Designing a minibinder for a bacterial iron transporter

The surface that the binder covered, on an iron transporter from Gammaproteobacteria, was formed mainly by strands near the two ends of the target chain and by neighbouring loops. It mixed exposed backbone with hydrophobic and acidic side chains. All structures and binding outcomes described here were predicted by computer, and none was measured.

The target sequence was: MHGMEINAVYIQPVLMAPMLPGMGEADIHLEADIHATKDNQHGFGEGAWIPYLTISYTISKADGSWSTMGTFMPMSASDGPHYASNIKLDGVGKYQVSYHIDPPPRAGYYRHTDKETGVAKWWTPIDLTWNFTYLGYGKKGGY

The 94-residue starting binder was: RRDIYRAVRLARRRARRRARRGRRRLRRSDSDYRLYRYRIRPRGGRRVYTIYARVTRDGEIAEAYSEVGGRRRVFLSSDDDDLDVDEDLFEVEQ

This is the structural model for those sequences.
Amino acid sequence: MHGMEINAVYIQPVLMAPMLPGMGEADIHLEADIHATKDNQHGFGEGAWIPYLTISYTISKADGSWSTMGTFMPMSASDGPHYASNIKLDGVGKYQVSYHIDPPPRAGYYRHTDKETGVAKWWTPIDLTWNFTYLGYGKKGGY
Amino acid sequence: RRDIYRAVRLARRRARRRARRGRRRLRRSDSDYRLYRYRIRPRGGRRVYTIYARVTRDGEIAEAYSEVGGRRRVFLSSDDDDLDVDEDLFEVEQ
């Protein structure tokens, strides 16, 4: 999509710096992993992480009884940079997650537009949806 | 990172096929998931991804994950995820 592969994944909650209020009471560390495909038209090589995205999320239970929303933070981990947040869920069950993704100019990112070095116009904001079943994984180790 | 996501998509496709075929030959469990394990290597690479797919009796994917060092990475799915994988780029063991 738009020269990007967009993936959603979660792991157990992690420790971060800075640790903001509520982050220590999370059930998952939800990630948006976004990397350039070979046909990217914005100057990113295949596999490159896409910086300067503004990503918000909404998570709801499939039965409609609960929802939450927030914004991902960019961060580094031992396996590379990504967008993520620690998130408190509402128990085991089926959930739907929606990401709203704004293109890099919202975060102040420029592009060249001249004939010799210019890149394509940015896409309009993207909305993507995933589903998952949370099975109640416990904390592990020091988290 | 891109190869693991494609491996997960391939594992999901294989697990769905396997669950559908096995439905008639296995005892039914009303609440049980069947856990399938796939070892998937991108052709030309040395990295092997071990992907677990937990499927219902009806062949729906309840979860797909990998584990490294006791940490589970759980991959979310969309309706279009399984349509994007080129199986010719991978070698698959059960």

At the outset, the binder's first helix lay against target Glu5, Asn7, Val9 and Asp33. Its fourth strand and the following loop made backbone hydrogen bonds with target Ala8, Tyr10 and Asn131. Each step applied one or more replacements to the current lead, the best design so far, and was judged against it. Replacements always refer to the binder.

The first step, R1Y, made predicted binding stronger. In the binder's opening loop, Arg1 had formed salt bridges with target Asp33 and Asp79 and rested on His35, whereas Tyr1 lay against target Gly47. These contacts did not explain why giving up the charge pairs helped. The variant became the current lead.

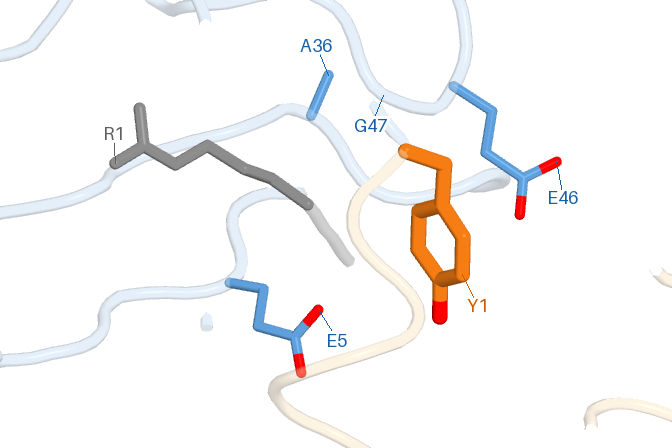
R1Y near target Glu46 and Gly47, with the old binder laid onto the new pose; in close-ups the old side chain is gray, the new one orange and target residues blue. Dashes in these pictures mark polar contacts in a single prediction; the text goes by what most predictions agree on, which may be fewer bonds.

L76E brought a large predicted loss. Binder Leu76, just past the fourth strand, had paired its backbone with target Ala8 and nestled among Val9, Tyr10, Leu30, Val97, Trp130 and Phe132. With glutamate, the binder could not be placed reliably. Burying a charge among such nonpolar groups costs hydration, which probably accounted for the result.

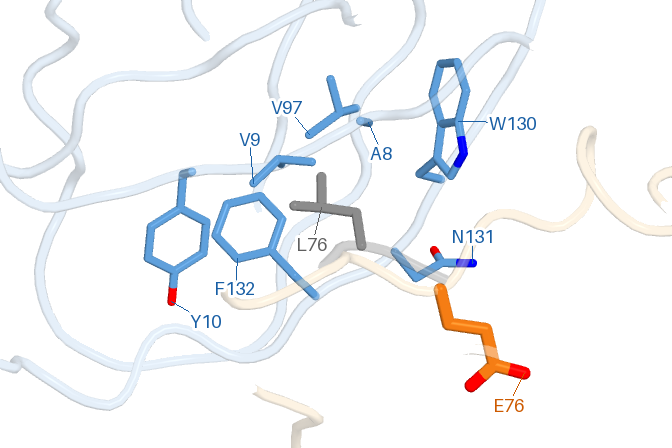
L76E laid onto the earlier pose, near target Ala8, Trp130 and Phe132.

R2Q/L76Y was predicted to be severely damaging. In the current lead, Arg2 of the opening loop held target Asp79 through a salt bridge and a hydrogen bond to its backbone. The variant had no trustworthy pose. Tyrosine may have been too bulky for the leucine's pocket, although the lost charge at position 2 could have contributed.

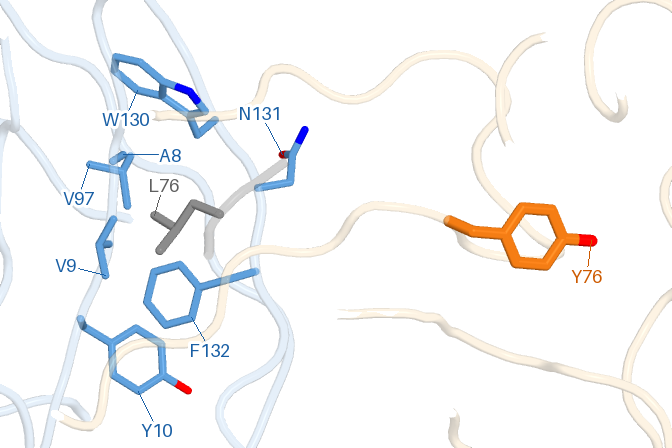
L76Y laid onto the earlier pose, near target Tyr10, Trp130 and Phe132.

With L76M, predicted binding was weaker. Methionine kept the backbone bond to target Ala8 and much of the packing, but lost Val9 and Leu30. Binder Ser77 also let go of target Asn131, and Tyr1 shifted from target Gly47 to Asp79. A flexible, unbranched chain seemed to fill the pocket less well than leucine.

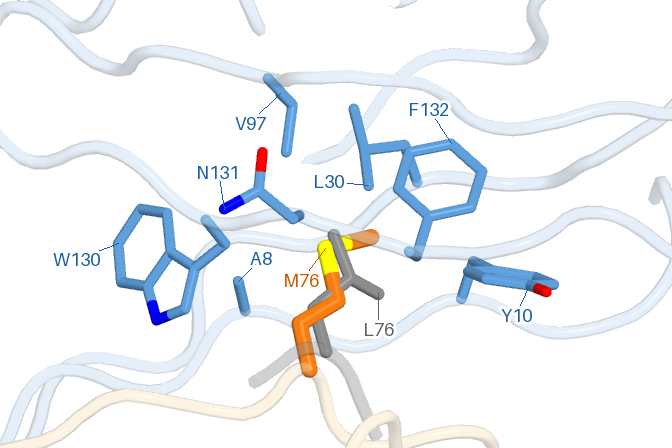
L76M among target Ala8, Leu30, Trp130 and Phe132.

R2K/Y5H was predicted to be tolerated, leaving the lead unchanged. Lys2 paired with target Glu46 in place of Asp79. In the first helix, His5 kept the tyrosine's contact with target Asn7 and hydrogen bond to Asp33, but missed Val9. Binder Leu76 and Ser77 also shed some contacts. Preserving a positive charge and a hydrogen-bonding ring may have been enough.

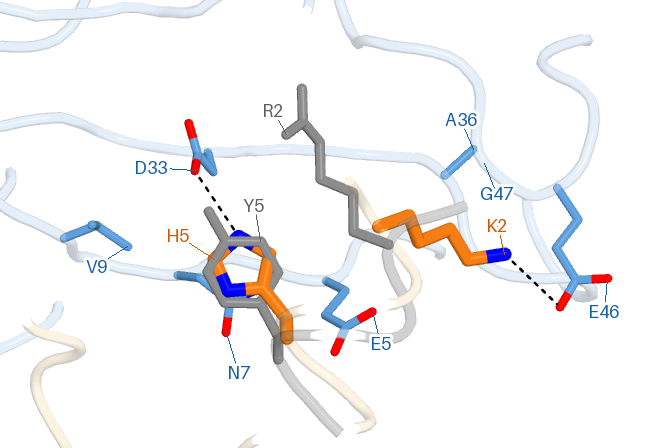
Y5H and R2K near target Asn7, Asp33 and Glu46.

R2N/R54K was inferior by the score. Neutral Asn2 lay against target Glu5 and gave up the bonds to Asp79, while Lys54, in the second strand, grazed target Leu135 much as arginine had. Binder Ser77 lost a hydrogen bond to target Asn131. The missing salt bridge was a plausible cause, but the replacements were not separated.

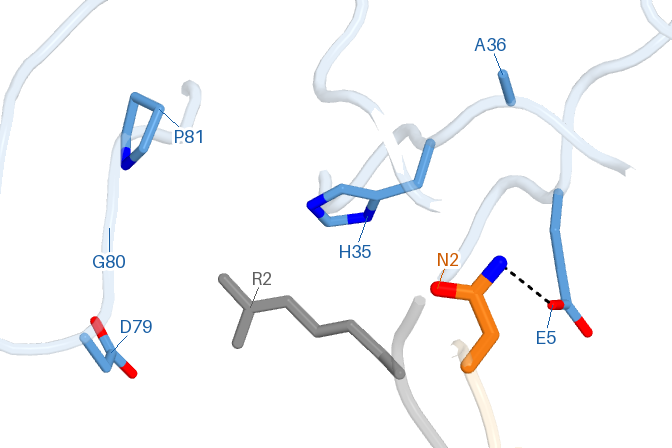
R2N near target Glu5, His35 and Asp79.

For R71Q/L76S, predicted binding was far weaker. Binder Arg71, in the fourth strand, had only brushed target Gln12, whereas Leu76 had filled the hydrophobic pocket. No dependable pose emerged. Small, polar serine would leave that pocket largely empty, making it the likelier culprit.

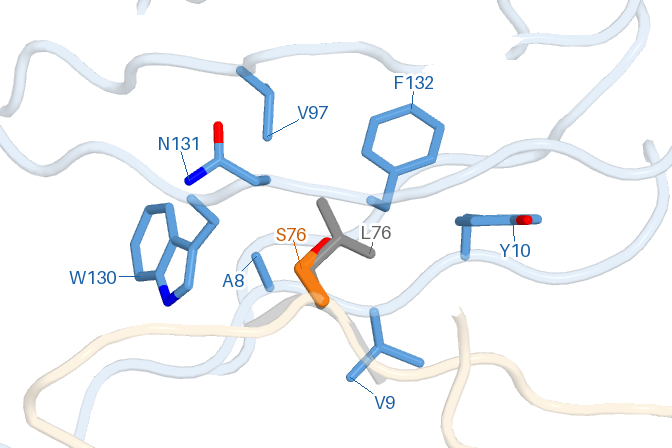
L76S near target Ala8, Trp130 and Phe132.

R2S/L76D gave a large predicted loss. It removed the arginine that held target Asp79 and put a short acidic side chain where leucine had been buried, and the binder's placement became uncertain. Aspartate probably paid the same penalty as glutamate, though its share could not be isolated.

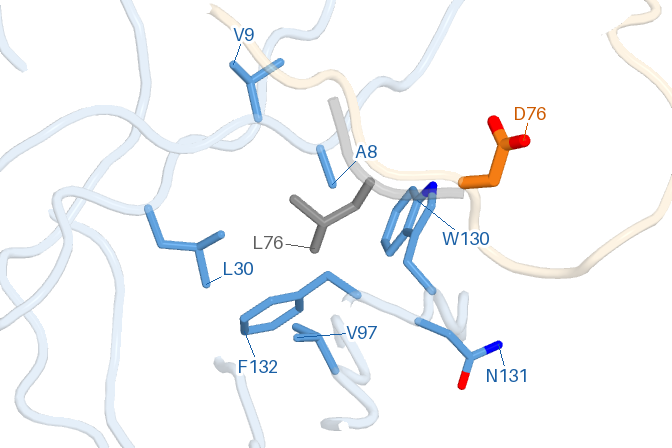
L76D laid onto the earlier pose, near target Leu30, Trp130 and Phe132.

R9K/E63G was markedly inferior by the score. Arg9, in the first helix, had formed a salt bridge with target Glu5 and a hydrogen bond with Asn7; lysine kept neither, despite its charge. Gly63 lost the glutamate's faint contact with target Thr133 and Leu135, and binder Ser77 lost a bond to Asn131. Arginine's broader bonding group may have mattered, and glycine may have loosened the binder's third strand.

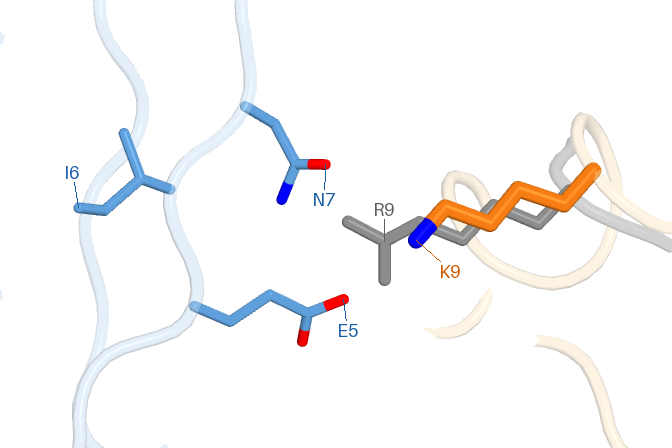
R9K near target Glu5 and Asn7.

R71L/R73I left predicted binding about the same, and was not adopted. In the fourth strand, Leu71 settled against target Gln12. Ile73 kept the arginine's packing on target Val9 and Ile11 without its salt bridges to Glu31 and Asp79. Those exposed charge pairs were apparently dispensable, unless the new packing offset their loss.

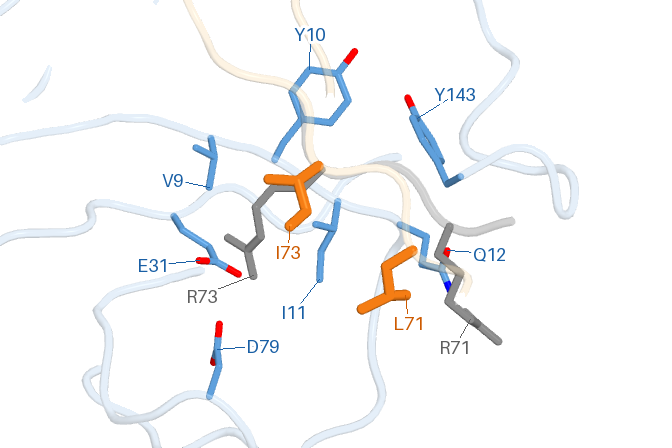
R73I and R71L near target Val9, Ile11, Gln12 and Glu31.

Predicted binding was weaker after R9Q/R72T. Gln9 made no lasting contact, abandoning target Glu5 and Asn7. Thr72, in the fourth strand, met target Lys140 where arginine had skimmed Tyr10, Ile11 and Gln12, and binder Arg73 lost its bridge to Glu31. A second setback involving Arg9 suggested that it was useful, though neither step changed it alone.

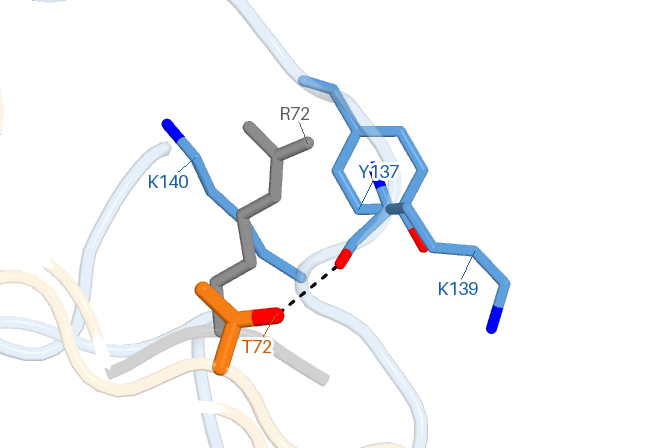
R72T near target Tyr137, Lys139 and Lys140.

E63W/V74L was predicted to be highly damaging. Binder Val74 had rested on target Tyr10 and paired with its backbone, while Glu63 had lain lightly by Thr133 and Leu135. The variant could not be positioned with confidence. Leucine favors strands less than valine does, and tryptophan adds much bulk, so either might have disturbed the fit.

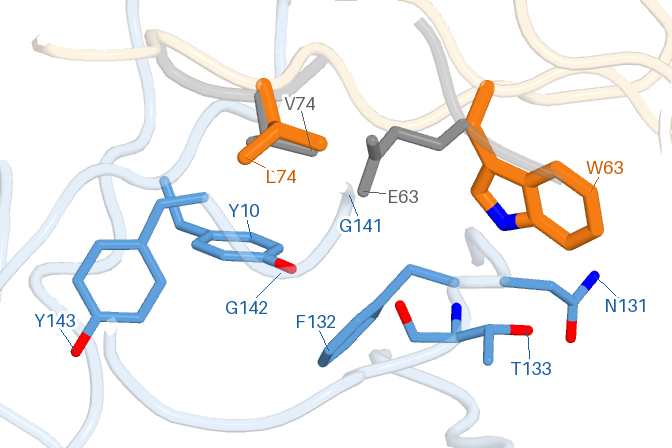
V74L and E63W near target Tyr10, Phe132 and Thr133.

F75L/S77G produced no clear predicted change, and the lead stayed. At the end of the fourth strand, Leu75 touched target Asn7 where phenylalanine had touched Val9. Gly77 gave up serine's bonds to target Asn131 and merely grazed Trp130. Binder Arg9 lost its salt bridge and Leu76 some packing. The contacts did not explain why these losses cost so little.

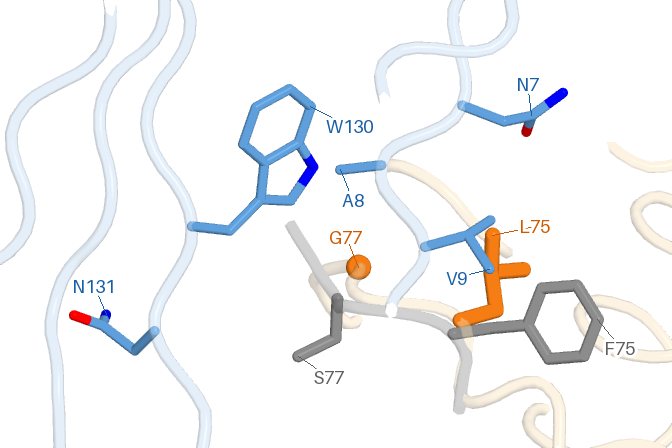
F75L and S77G near target Asn7, Val9, Trp130 and Asn131.

Y1H/A62L yielded a predicted gain. His1 had only glancing contacts around target Gly47, and Leu62, in the third strand, brushed target Thr133 as alanine had. The clearest novelty was a salt bridge between binder Glu60 and target Lys94. A subtle repositioning may have allowed it, but neither replacement could be credited alone. Both were carried forward.

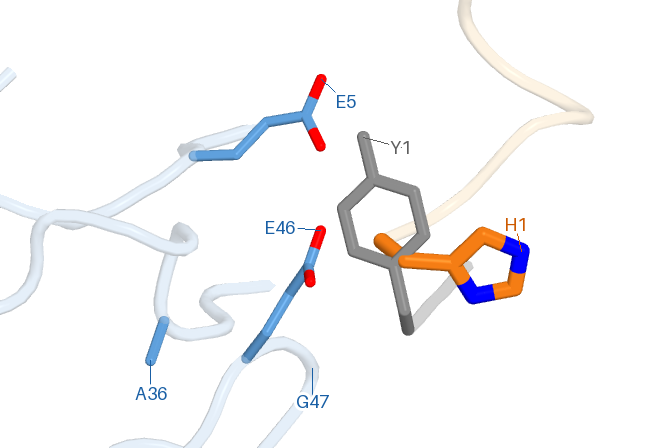
Y1H near target Glu5, Ala36, Glu46 and Gly47.

D30T/E63Q was superior by the score. Binder loop position 30 had no stable target contact before or after. Glu63 had by now come to rest on target Leu135, with a hydrogen bond to Tyr137; Gln63 kept Leu135 but bonded to the backbone of Thr133. Binder Leu62 also closed onto Thr133, while Tyr5 lost target Val9 and Leu76 lost Val97. Unlike a carboxylate, an amide can donate a hydrogen bond to a backbone carbonyl, which may have helped, although D30T could have acted indirectly. This became the current lead.

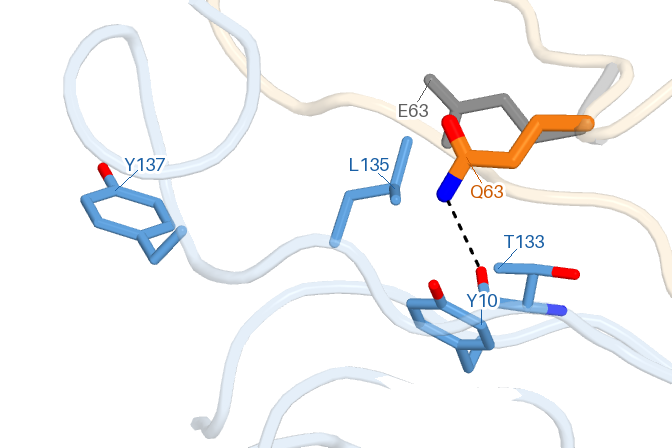
E63Q near target Thr133, Leu135 and Tyr137.

H1R/D32R was neutral by the score and was set aside. Arg1 reached target His35 and Asp79, bonding to the latter's backbone, where histidine had only skimmed Gly47. Binder loop position 32 remained without steady contacts. Extra contacts from the chain's tip thus brought no evident benefit.

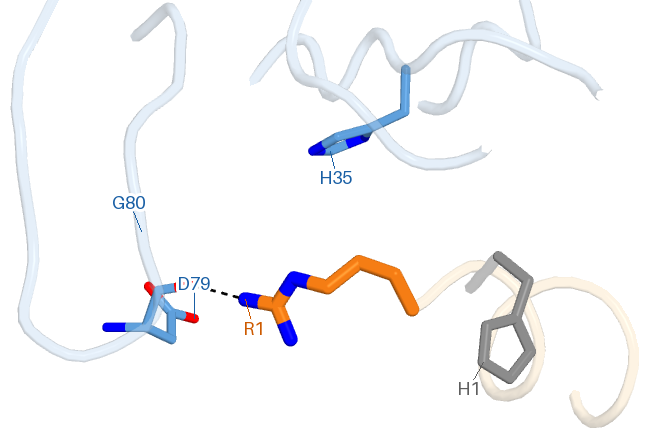
H1R near target His35 and Asp79, with the old binder laid onto the new pose.

A large predicted loss followed L62M/Q63R. Both Leu62 and Gln63 had hydrogen-bonded to target Thr133, and both new residues lost it while staying on Leu135. Arg63 bonded instead to the backbone of target Gly141. Losing the hold on Thr133 probably mattered, whichever replacement was responsible.

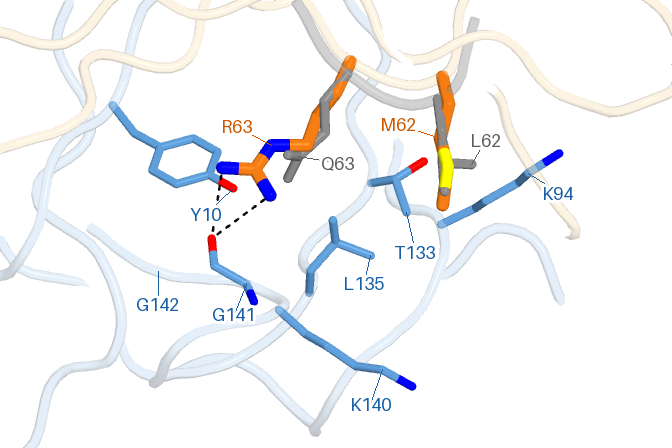
Q63R and L62M near target Thr133, Leu135 and Gly141.

L76M, applied to the current lead, made predicted binding weaker. Methionine retained the backbone bond to target Ala8, and this time Leu30, but lost Val9 and Asn131. Binder Arg6 also lost its salt bridge to target Glu5. The same result in two backgrounds suggested that the pocket selected for shape as well as hydrophobicity.

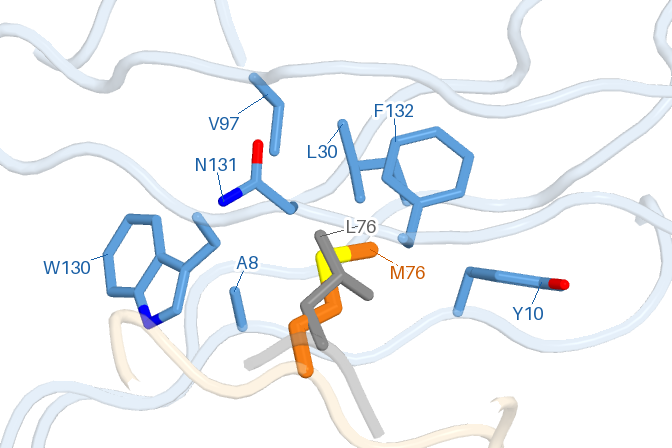
L76M among target Tyr10, Leu30, Trp130 and Phe132.

H1R/L89D was predicted to be tolerated, with no reason to change the lead. Arg1 only grazed target Gly47, as histidine had, and binder loop position 89 made no steady contact with either side chain. The varying placement of Arg1 between designs suggested a mobile chain end.

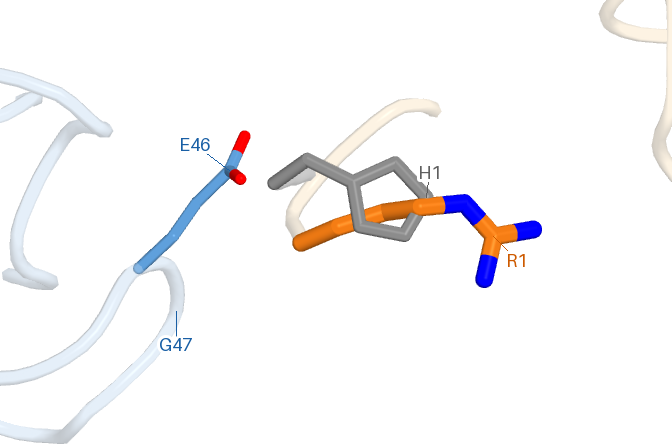
H1R near target Glu46 and Gly47.

The best design overall was therefore the one produced by D30T/E63Q, which differed from the start by R1H/D30T/A62L/E63Q. Its predicted binding was far stronger than the starting design's, and its interface was modelled with confidence.

The final sequence was: HRDIYRAVRLARRRARRRARRGRRRLRRSTSDYRLYRYRIRPRGGRRVYTIYARVTRDGEILQAYSEVGGRRRVFLSSDDDDLDVDEDLFEVEQ

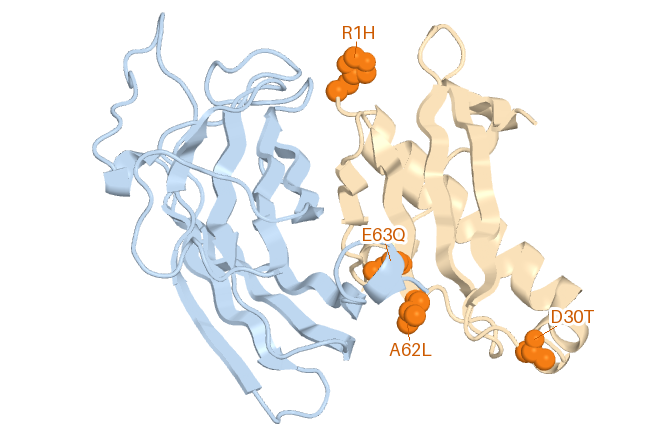
The final complex, with the target pale blue, the binder pale orange and side chains that differ from the start as orange spheres.

Taken together, the predictions favored a binder that paired its backbone with target Ala8 and Tyr10 and placed Leu76 in the pocket lined by Leu30, Trp130 and Phe132. Methionine was a poorer substitute, and every design with an acidic, small polar or aromatic residue there lost its reliable pose. Val74 appeared worth keeping, although it was only changed alongside another residue.

Beside this core, the predictions favored Leu62 and Gln63 against target Thr133 and Leu135, with binder Glu60 reaching Lys94. Designs with glycine, tryptophan or arginine at position 63 all fared much worse, always with a second replacement present. On the acidic side of the site, the evidence, also from paired replacements, pointed to a positive residue at binder position 2, a hydrogen-bonding ring at 5 for target Asp33, and arginine at 9 for Asn7. Binder positions 71, 73, 75 and 77 accepted the substitutes seen in neutral steps, and position 1 showed no consistent preference. Above all, the predictions favored preserving the fitted hydrophobic anchor and the hold on Thr133 over adding exposed charge pairs.